How does a binder cover oily side chains without stranding the charged ones beside them? That is the problem posed by a largely helical site on a PIN domain-containing protein from Bacteroidales, approached here with a nanobody. All structures and binding effects are predictions from computer-built interfaces, not measurements.

The target, possibly one domain of the full protein: MIKILLDTNIILDIALKREPHFENSAEIFKLIEKYAIEAYISATSVNDIYYIARKEKGNEAARAFITGLVGFVTIAGISRQTVMNALQSEIADFEDALQNYAAIETDCDYIITRNKSDFRHADIIVLTPTEFIASVNDILKA

The starting nanobody: QVQLQESGGGLVQAGGSLRLSCAASGNISSINSMGWYRQAPGKEREFVAAIIIFDIIDYADSVKGRFTISRDNAKNTVYLQMNSLKPEDTAVYYCASNKPRYWGQGTQVTVSS

Structure prediction before any mutation:
């Protein structure tokens, strides 16, 4: 069973229809559905998504969006250990460090992000959407 | 618990059209995607179409351009409009949800040459 953590921006690409990224992010969702991939987002991503969706579409729409989202992806939790590991990480952005360690603690195989440099020093394989899409058949066979 | 009920199957000549319906009932707030699968005699069940979170729609290559999936949220119903039907479209068509997985009982579609 392949486990992936989706960076917050992958979700936002879909929710806000952000071009030119929308098509690749949508393809990730189609692959998750088609191949029963276990997809995760960090608990901190939920807060970011709510804030942004609320500003764009209001509170009720944001809450409906999150309700649907958590039925499709699994939340990777943030514990004391996650925070302590992130604080000692060389990953520059603290939010990205939290995502990295949430992925590790959940035993994710990959992090999917449009910007691999944000996860420089990650201890897990980081792929762009394009790289994941191109490699998915090989990944599913391994 | 979720119940999925298909309807609209039947016999149609090649080139014809059918519209399948799948009505969801029960604890439907727990499902976010619905789709259609089909199984021809002696073959494995195969994906046909899905409408998933954020209205992302996916089709099997063999039906693109001929089939259209849509949803009526007020009725909790998903539709499959099947146009330009071919004999190879003959199968039992199943409505399904994902996460959790529920299946309908299936509806027979038969396309005669």

Residues are numbered sequentially along each chain, not by an antibody scheme. Every substitution is in the binder and is compared with the parent sequence, the best design so far.

## Step 1: I56M

Claim: I56M is a better binder than the parent sequence. Agree or disagree?

Result: Disagree; it is predicted to be about equal. In CDR2, Ile56 rests against the target's Ile14, Ala26, Phe29 and Lys30. Methionine keeps only Ala26 and Phe29, though its flexible, nonpolar chain apparently suffices. Ile56 stays.

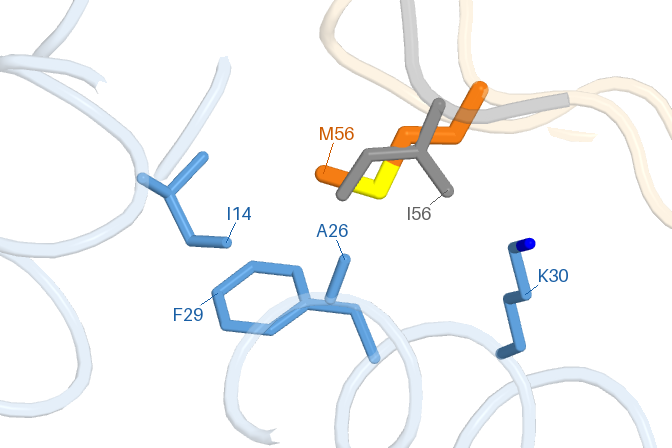
I56M near the target's Ile14, Ala26, Phe29 and Lys30, with the old side chain gray, the new one orange and target residues blue. The close-ups each come from a single predicted structure, whose polar contacts are dashed; the description keeps to bonds found in a majority of the models.

## Step 2: N32L

Does N32L make this binder stickier to the target?

Result: Yes, far stickier in the prediction. In CDR1, Asn32 touches the target's Gly68 and hydrogen-bonds to its backbone. Leucine instead lies against Gly71 and Phe72, a nonpolar surface that probably suits it better than an amide. The binder's Lys99 also gains hydrogen bonds to the target backbone at Ile32, Tyr35 and Ile37. N32L joins the parent sequence.

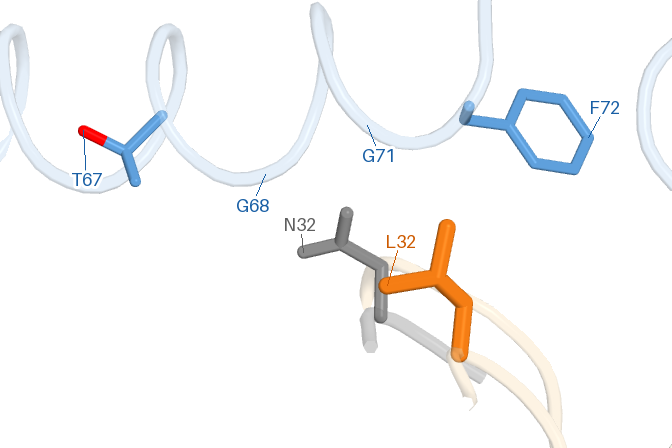
N32L with the target's Thr67, Gly68, Gly71 and Phe72.

## Step 3: L32H, I53V, I56L, D58Y

Can you tell me whether L32H, I53V, I56L and D58Y together improve or worsen binding?

Result: They greatly worsen predicted binding, and the pose shifts. Val53 keeps isoleucine's partners, but His32 leaves the target's Phe72, and Leu56 retains only Phe29. Tyr58 trades a salt bridge to the target's Lys34 for a hydrogen bond to its Ala26 backbone. Lost nonpolar contact and charge pairing may both contribute. None is kept.

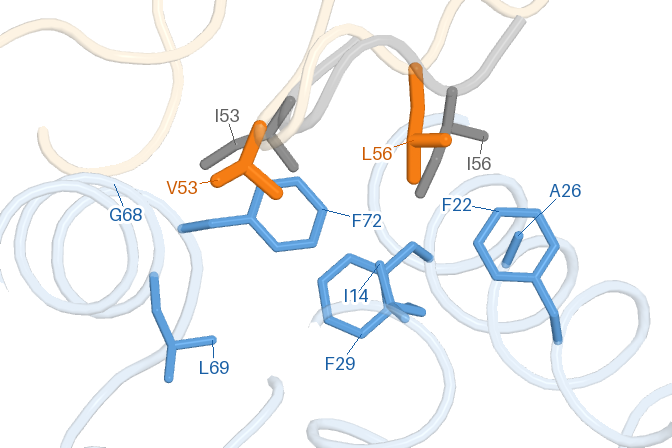
I53V and I56L with the target's Ile14, Phe22, Ala26, Phe29, Gly68, Leu69 and Phe72.

## Step 4: I52L

Claim: I52L binds better than the parent sequence. Agree or disagree?

Result: Disagree; it is computed to bind worse. Ile52 in CDR2 sits against the target's Phe29, Lys30 and Glu33. Leucine loses Phe29, and the binder's Asn98 loses its hydrogen bond to Glu33. The two isomers are similarly oily, so branching probably matters here. Ile52 stays.

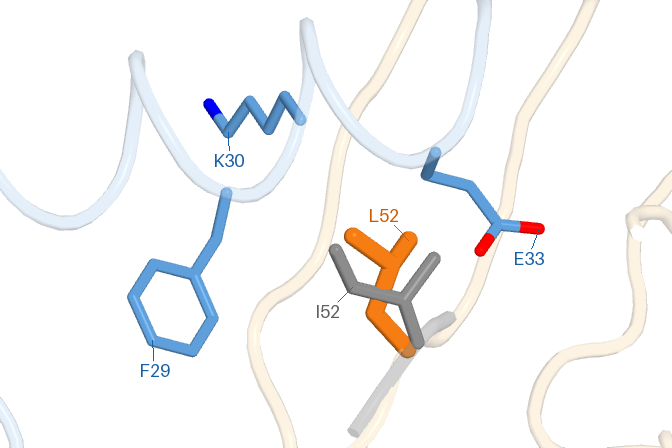
I52L with the target's Phe29, Lys30 and Glu33.

## Step 5: I57L

Does I57L make the binder stickier?

Result: Yes, it is predicted to be stickier. Ile57 in CDR2 only grazes the target's Lys30, whereas Leu57 hydrogen-bonds to it through the backbone. The binder's Ser33 also settles against the target's Glu33. The benefit may come indirectly, from how the loop sits. I57L is carried forward.

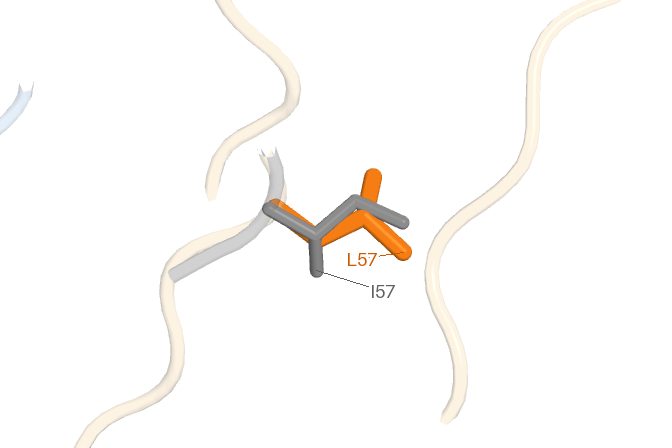
I57L, with no target residue close enough to be drawn.

## Step 6: L32F

Does L32F improve or worsen binding?

Result: It worsens modelled binding sharply. Leu32 touches the target's Gly71 and Phe72, while phenylalanine touches Gly68 and Gly71. The binder's Ser33 loses its packing against the target's Glu33, and Lys99 its bond to the Tyr35 backbone. The ring seems to fit poorly among these neighbours. Leu32 stays.

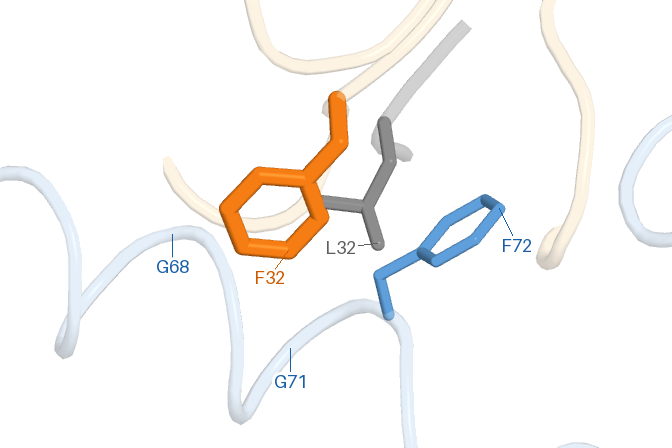
L32F with the target's Gly68, Gly71 and Phe72.

## Step 7: S29A

Claim: S29A is a better binder than the parent sequence. Agree or disagree?

Result: Disagree; the prediction is about equal. Neither serine nor alanine at this CDR1 position makes lasting contact with the target, so removing the hydroxyl probably matters little. The parent sequence is unchanged.

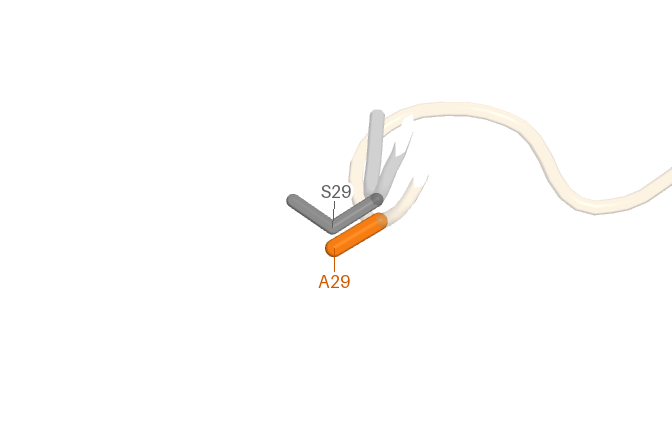
S29A, with no target residue near enough to be drawn.

## Step 8: S33P, I52E, I56V, K99S

Do S33P, I52E, I56V and K99S make the binder stickier?

Result: No, far less sticky by prediction, with no reliable pose. The set removes Ser33's hydrogen bond to the target's Glu33, puts an acid beside that glutamate, shortens Ile56, and drops the CDR3 lysine that bonds to the target backbone. Any of these could hurt, and none is kept.

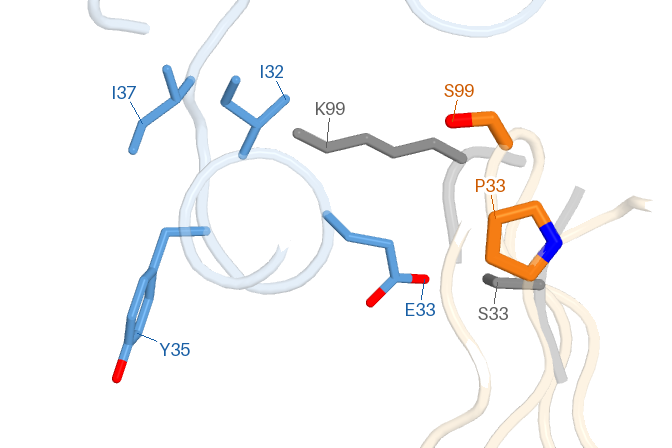
K99S and S33P, laid onto the earlier pose, with the target's Ile32, Glu33, Tyr35 and Ile37.

## Step 9: L32M, S33K, I53Q, I56R

Can you tell me whether L32M, S33K, I53Q and I56R improve or worsen binding?

Result: They make predicted binding much worse, and the binder cannot be placed with confidence. Both isoleucines normally cover the target's Phe29, which polar glutamine and charged arginine may do poorly. Lysine also replaces the small serine facing the target's Glu33. The effects cannot be separated, and the parent sequence stands.

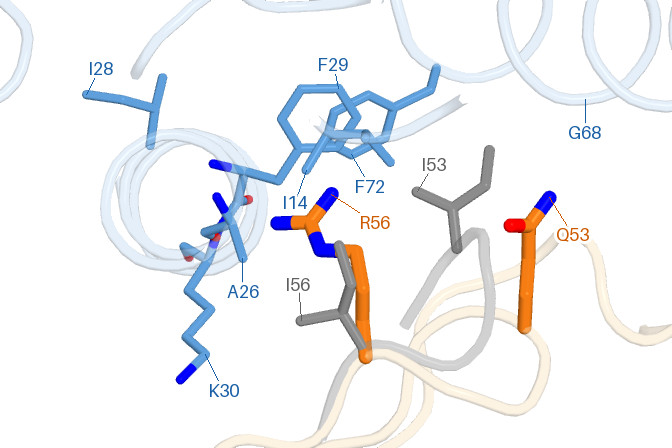
I56R and I53Q, laid onto the earlier pose, with target residues including Ile14, Phe29, Lys30 and Phe72.

## Step 10: I52K

Claim: I52K binds better than the parent sequence. Agree or disagree?

Result: Disagree; it is expected to bind far worse and yields no dependable pose. Lysine could in principle pair with the target's Glu33, but it replaces a branched, oily group against Phe29 and brings positive charge near Lys30. As with leucine, losing isoleucine's fit is a likely cost. Ile52 stays.

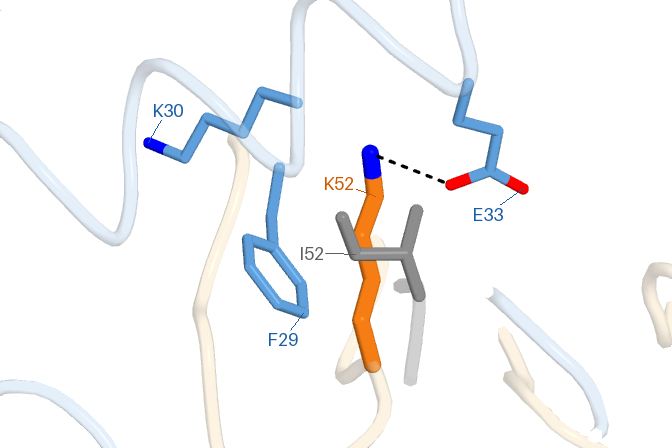
I52K with the target's Phe29, Lys30 and Glu33.

## Step 11: L57S

Does L57S make the binder stickier?

Result: No, it is predicted to be less sticky. Serine keeps the backbone hydrogen bond to the target's Lys30, so that bond alone cannot explain leucine's advantage. The binder's neighbouring Asp58 loses its salt bridge to the target's Lys34, suggesting that leucine helps position it. Leu57 stays.

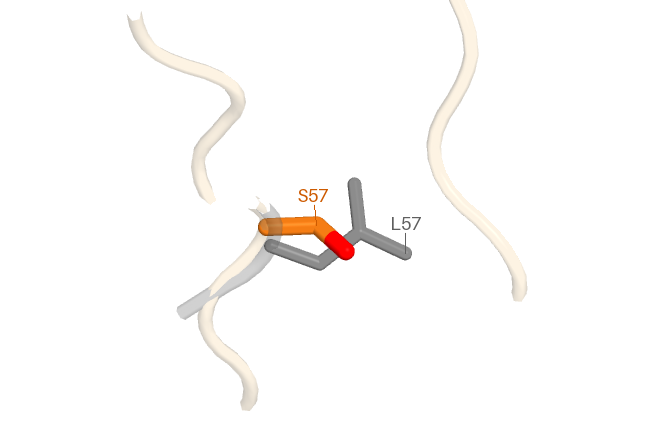
L57S, with no target residue close enough to be drawn.

## Step 12: F54S

Does F54S improve or worsen binding?

Result: Neither; it looks neutral in the prediction. Phe54 in CDR2 nestles among the target's Ile14, Phe29, Phe65, Gly68 and Leu69, while serine makes no steady contact. The pose shifts: the binder's Tyr37 gains a hydrogen bond to the target's Glu33 as Ser33 loses one. Rearrangement may compensate, but the contacts do not fully explain so little cost. Phe54 stays.

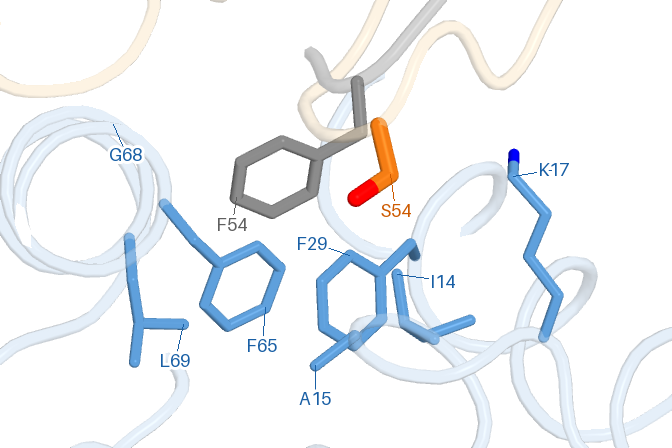
F54S with target residues including Ile14, Phe29, Phe65, Gly68 and Leu69.

## Step 13: I53P

Claim: I53P is a better binder than the parent sequence. Agree or disagree?

Result: Disagree; its computed binding is far worse. Ile53 in CDR2 spans the target's Phe29, Gly68 and Phe72. Proline reaches only Phe72, which the binder's Leu32 no longer touches. Proline's ring restricts the backbone and may distort the loop. Ile53 stays.

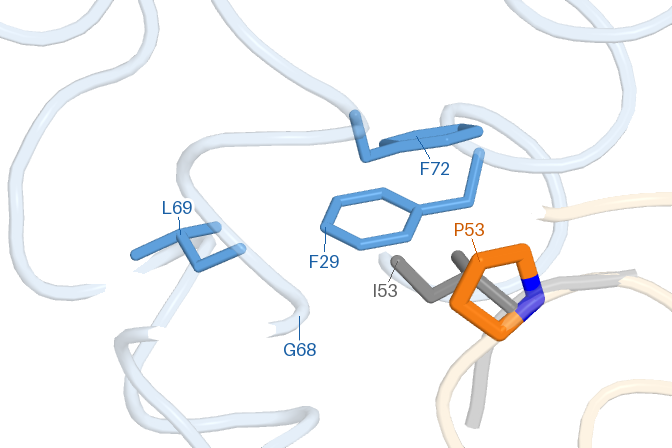
I53P with the target's Phe29, Gly68, Leu69 and Phe72.

## Step 14: S33E

Does S33E make the binder stickier?

Result: No, it is predicted to be much less sticky, with no trustworthy pose. Ser33 in CDR1 touches and hydrogen-bonds to the target's Glu33. Glutamate is larger and cannot normally donate that bond, and like charges probably repel. Ser33 stays.

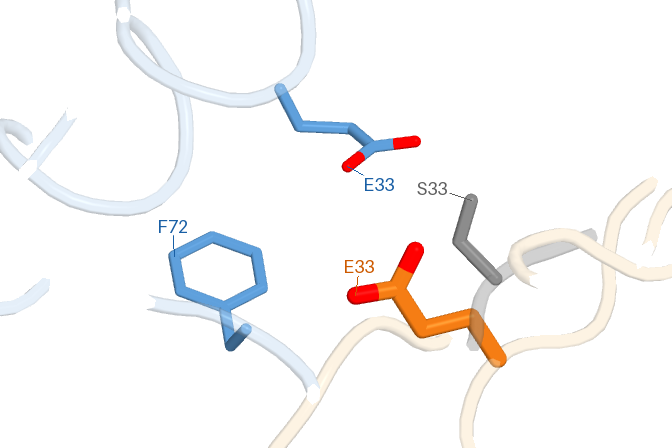
S33E with the target's Glu33 and Phe72.

## Step 15: S29A, L32F, I53V, F54V

Can you tell me whether S29A, L32F, I53V and F54V together improve or worsen binding?

Result: They improve predicted binding, in a shifted pose. Phe32 now lies among the target's Phe29, Phe65, Gly68, Leu69 and Phe72, largely the patch that Phe54 covered. Val54 has no steady contact, Val53 touches Phe65, and Ala29 brushes Thr67 and Gly68. The binder's Tyr37 gains hydrogen bonds to the target's Glu33.

Since L32F alone was strongly unfavorable, the smaller CDR2 residues may make room for its ring, though no single substitution can be credited. All four enter the parent sequence.

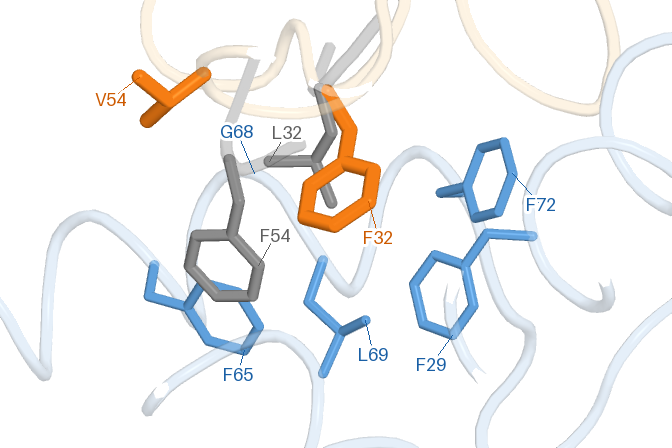
L32F and F54V, with the old binder laid onto the new pose, beside the target's Phe29, Phe65, Gly68, Leu69 and Phe72.

## Step 16: S33R

Claim: S33R binds better than the parent sequence. Agree or disagree?

Result: Disagree; it is predicted to bind far worse, and its placement is uncertain. Ser33 now hydrogen-bonds to the target's Glu33 and touches Phe72. Arginine offers a complementary charge, but both it and glutamate fare badly, suggesting too little room for a long side chain. Ser33 stays.

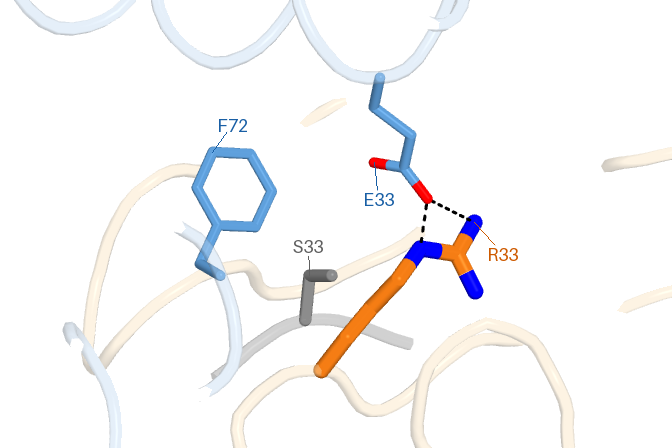
S33R with the target's Glu33 and Phe72.

## Step 17: S33P

Does S33P make the binder stickier?

Result: No, far less sticky as modelled. Proline cannot donate serine's hydrogen bond to the target's Glu33 and makes no lasting contact. The pose shifts, and the binder's Phe32 loses the target's Phe29, Phe65 and Leu69. Small size alone seems insufficient, and the hydroxyl or backbone freedom may matter too. Ser33 stays.

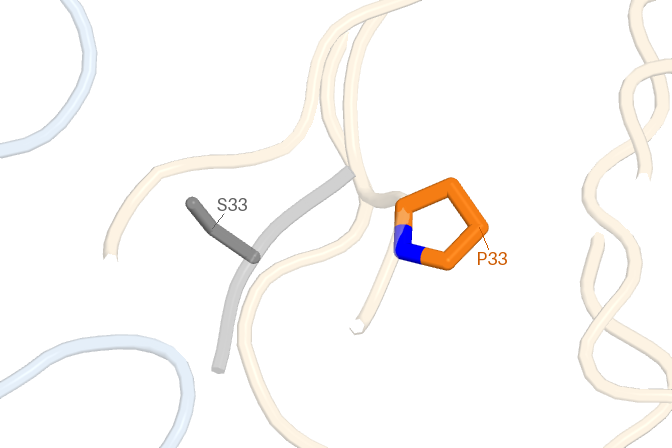
S33P, with the old binder laid onto the new pose and no target residue close enough to be drawn.

## Step 18: F32N, S33R, I52L, D55G

Do F32N, S33R, I52L and D55G improve or worsen binding?

Result: They worsen predicted binding greatly, leaving no credible pose. Asparagine replaces the ring on the target's oily patch, and glycine removes Asp55's salt bridge to the target's Lys17. S33R and I52L were each unfavorable alone, so the cost of the other two is unknown. None is kept.

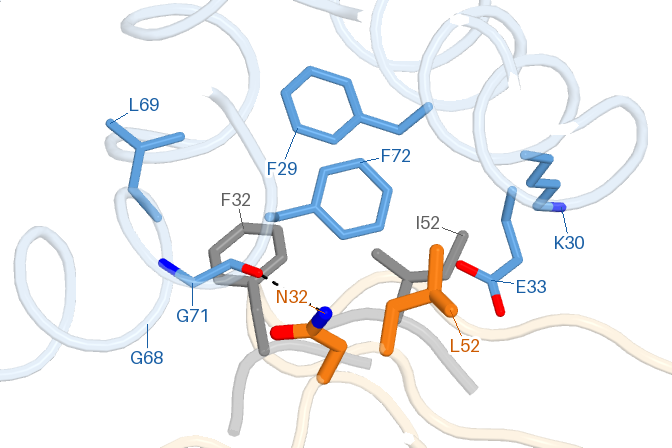
F32N and I52L with target residues including Phe29, Lys30, Glu33, Leu69 and Phe72.

## What does this target want?

The best design comes from step 15 and differs from the start by S29A, N32F, I53V, F54V and I57L. It is predicted to bind far better, with a confidently modelled interface.

Its sequence: QVQLQESGGGLVQAGGSLRLSCAASGNIASIFSMGWYRQAPGKEREFVAAIIVVDILDYADSVKGRFTISRDNAKNTVYLQMNSLKPEDTAVYYCASNKPRYWGQGTQVTVSS

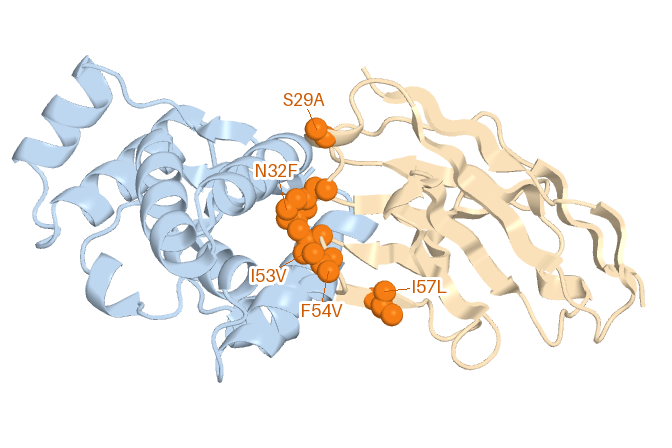
The final complex, target pale blue and binder pale orange, with side chains that differ from the start as orange spheres.

The predictions favor nonpolar cover for the target's Phe29, Phe65, Leu69 and Phe72. The binder's Phe32 supplies it when accompanied by changes that include smaller residues at 53 and 54; with Ile53 and Phe54 present, leucine does better at 32. Ile52 is preferred against the target's Phe29, Lys30 and Glu33, while position 56 accepts isoleucine or methionine. Leu57 appears to help indirectly.

Around that core, the predictions favor small, polar Ser33, which joins the binder's Tyr37 and Arg101 in bonding to the target's Glu33. The binder's Asp55 and Asp58 pair with the target's Lys17 and Lys34, and Lys99 bonds to the target backbone, although these three are never changed alone.

The predictions argue against long charged side chains at 33, leucine or lysine at 52, serine at 57, proline at 33 or 53, and adding a ring at 32 while its neighbours stay unchanged.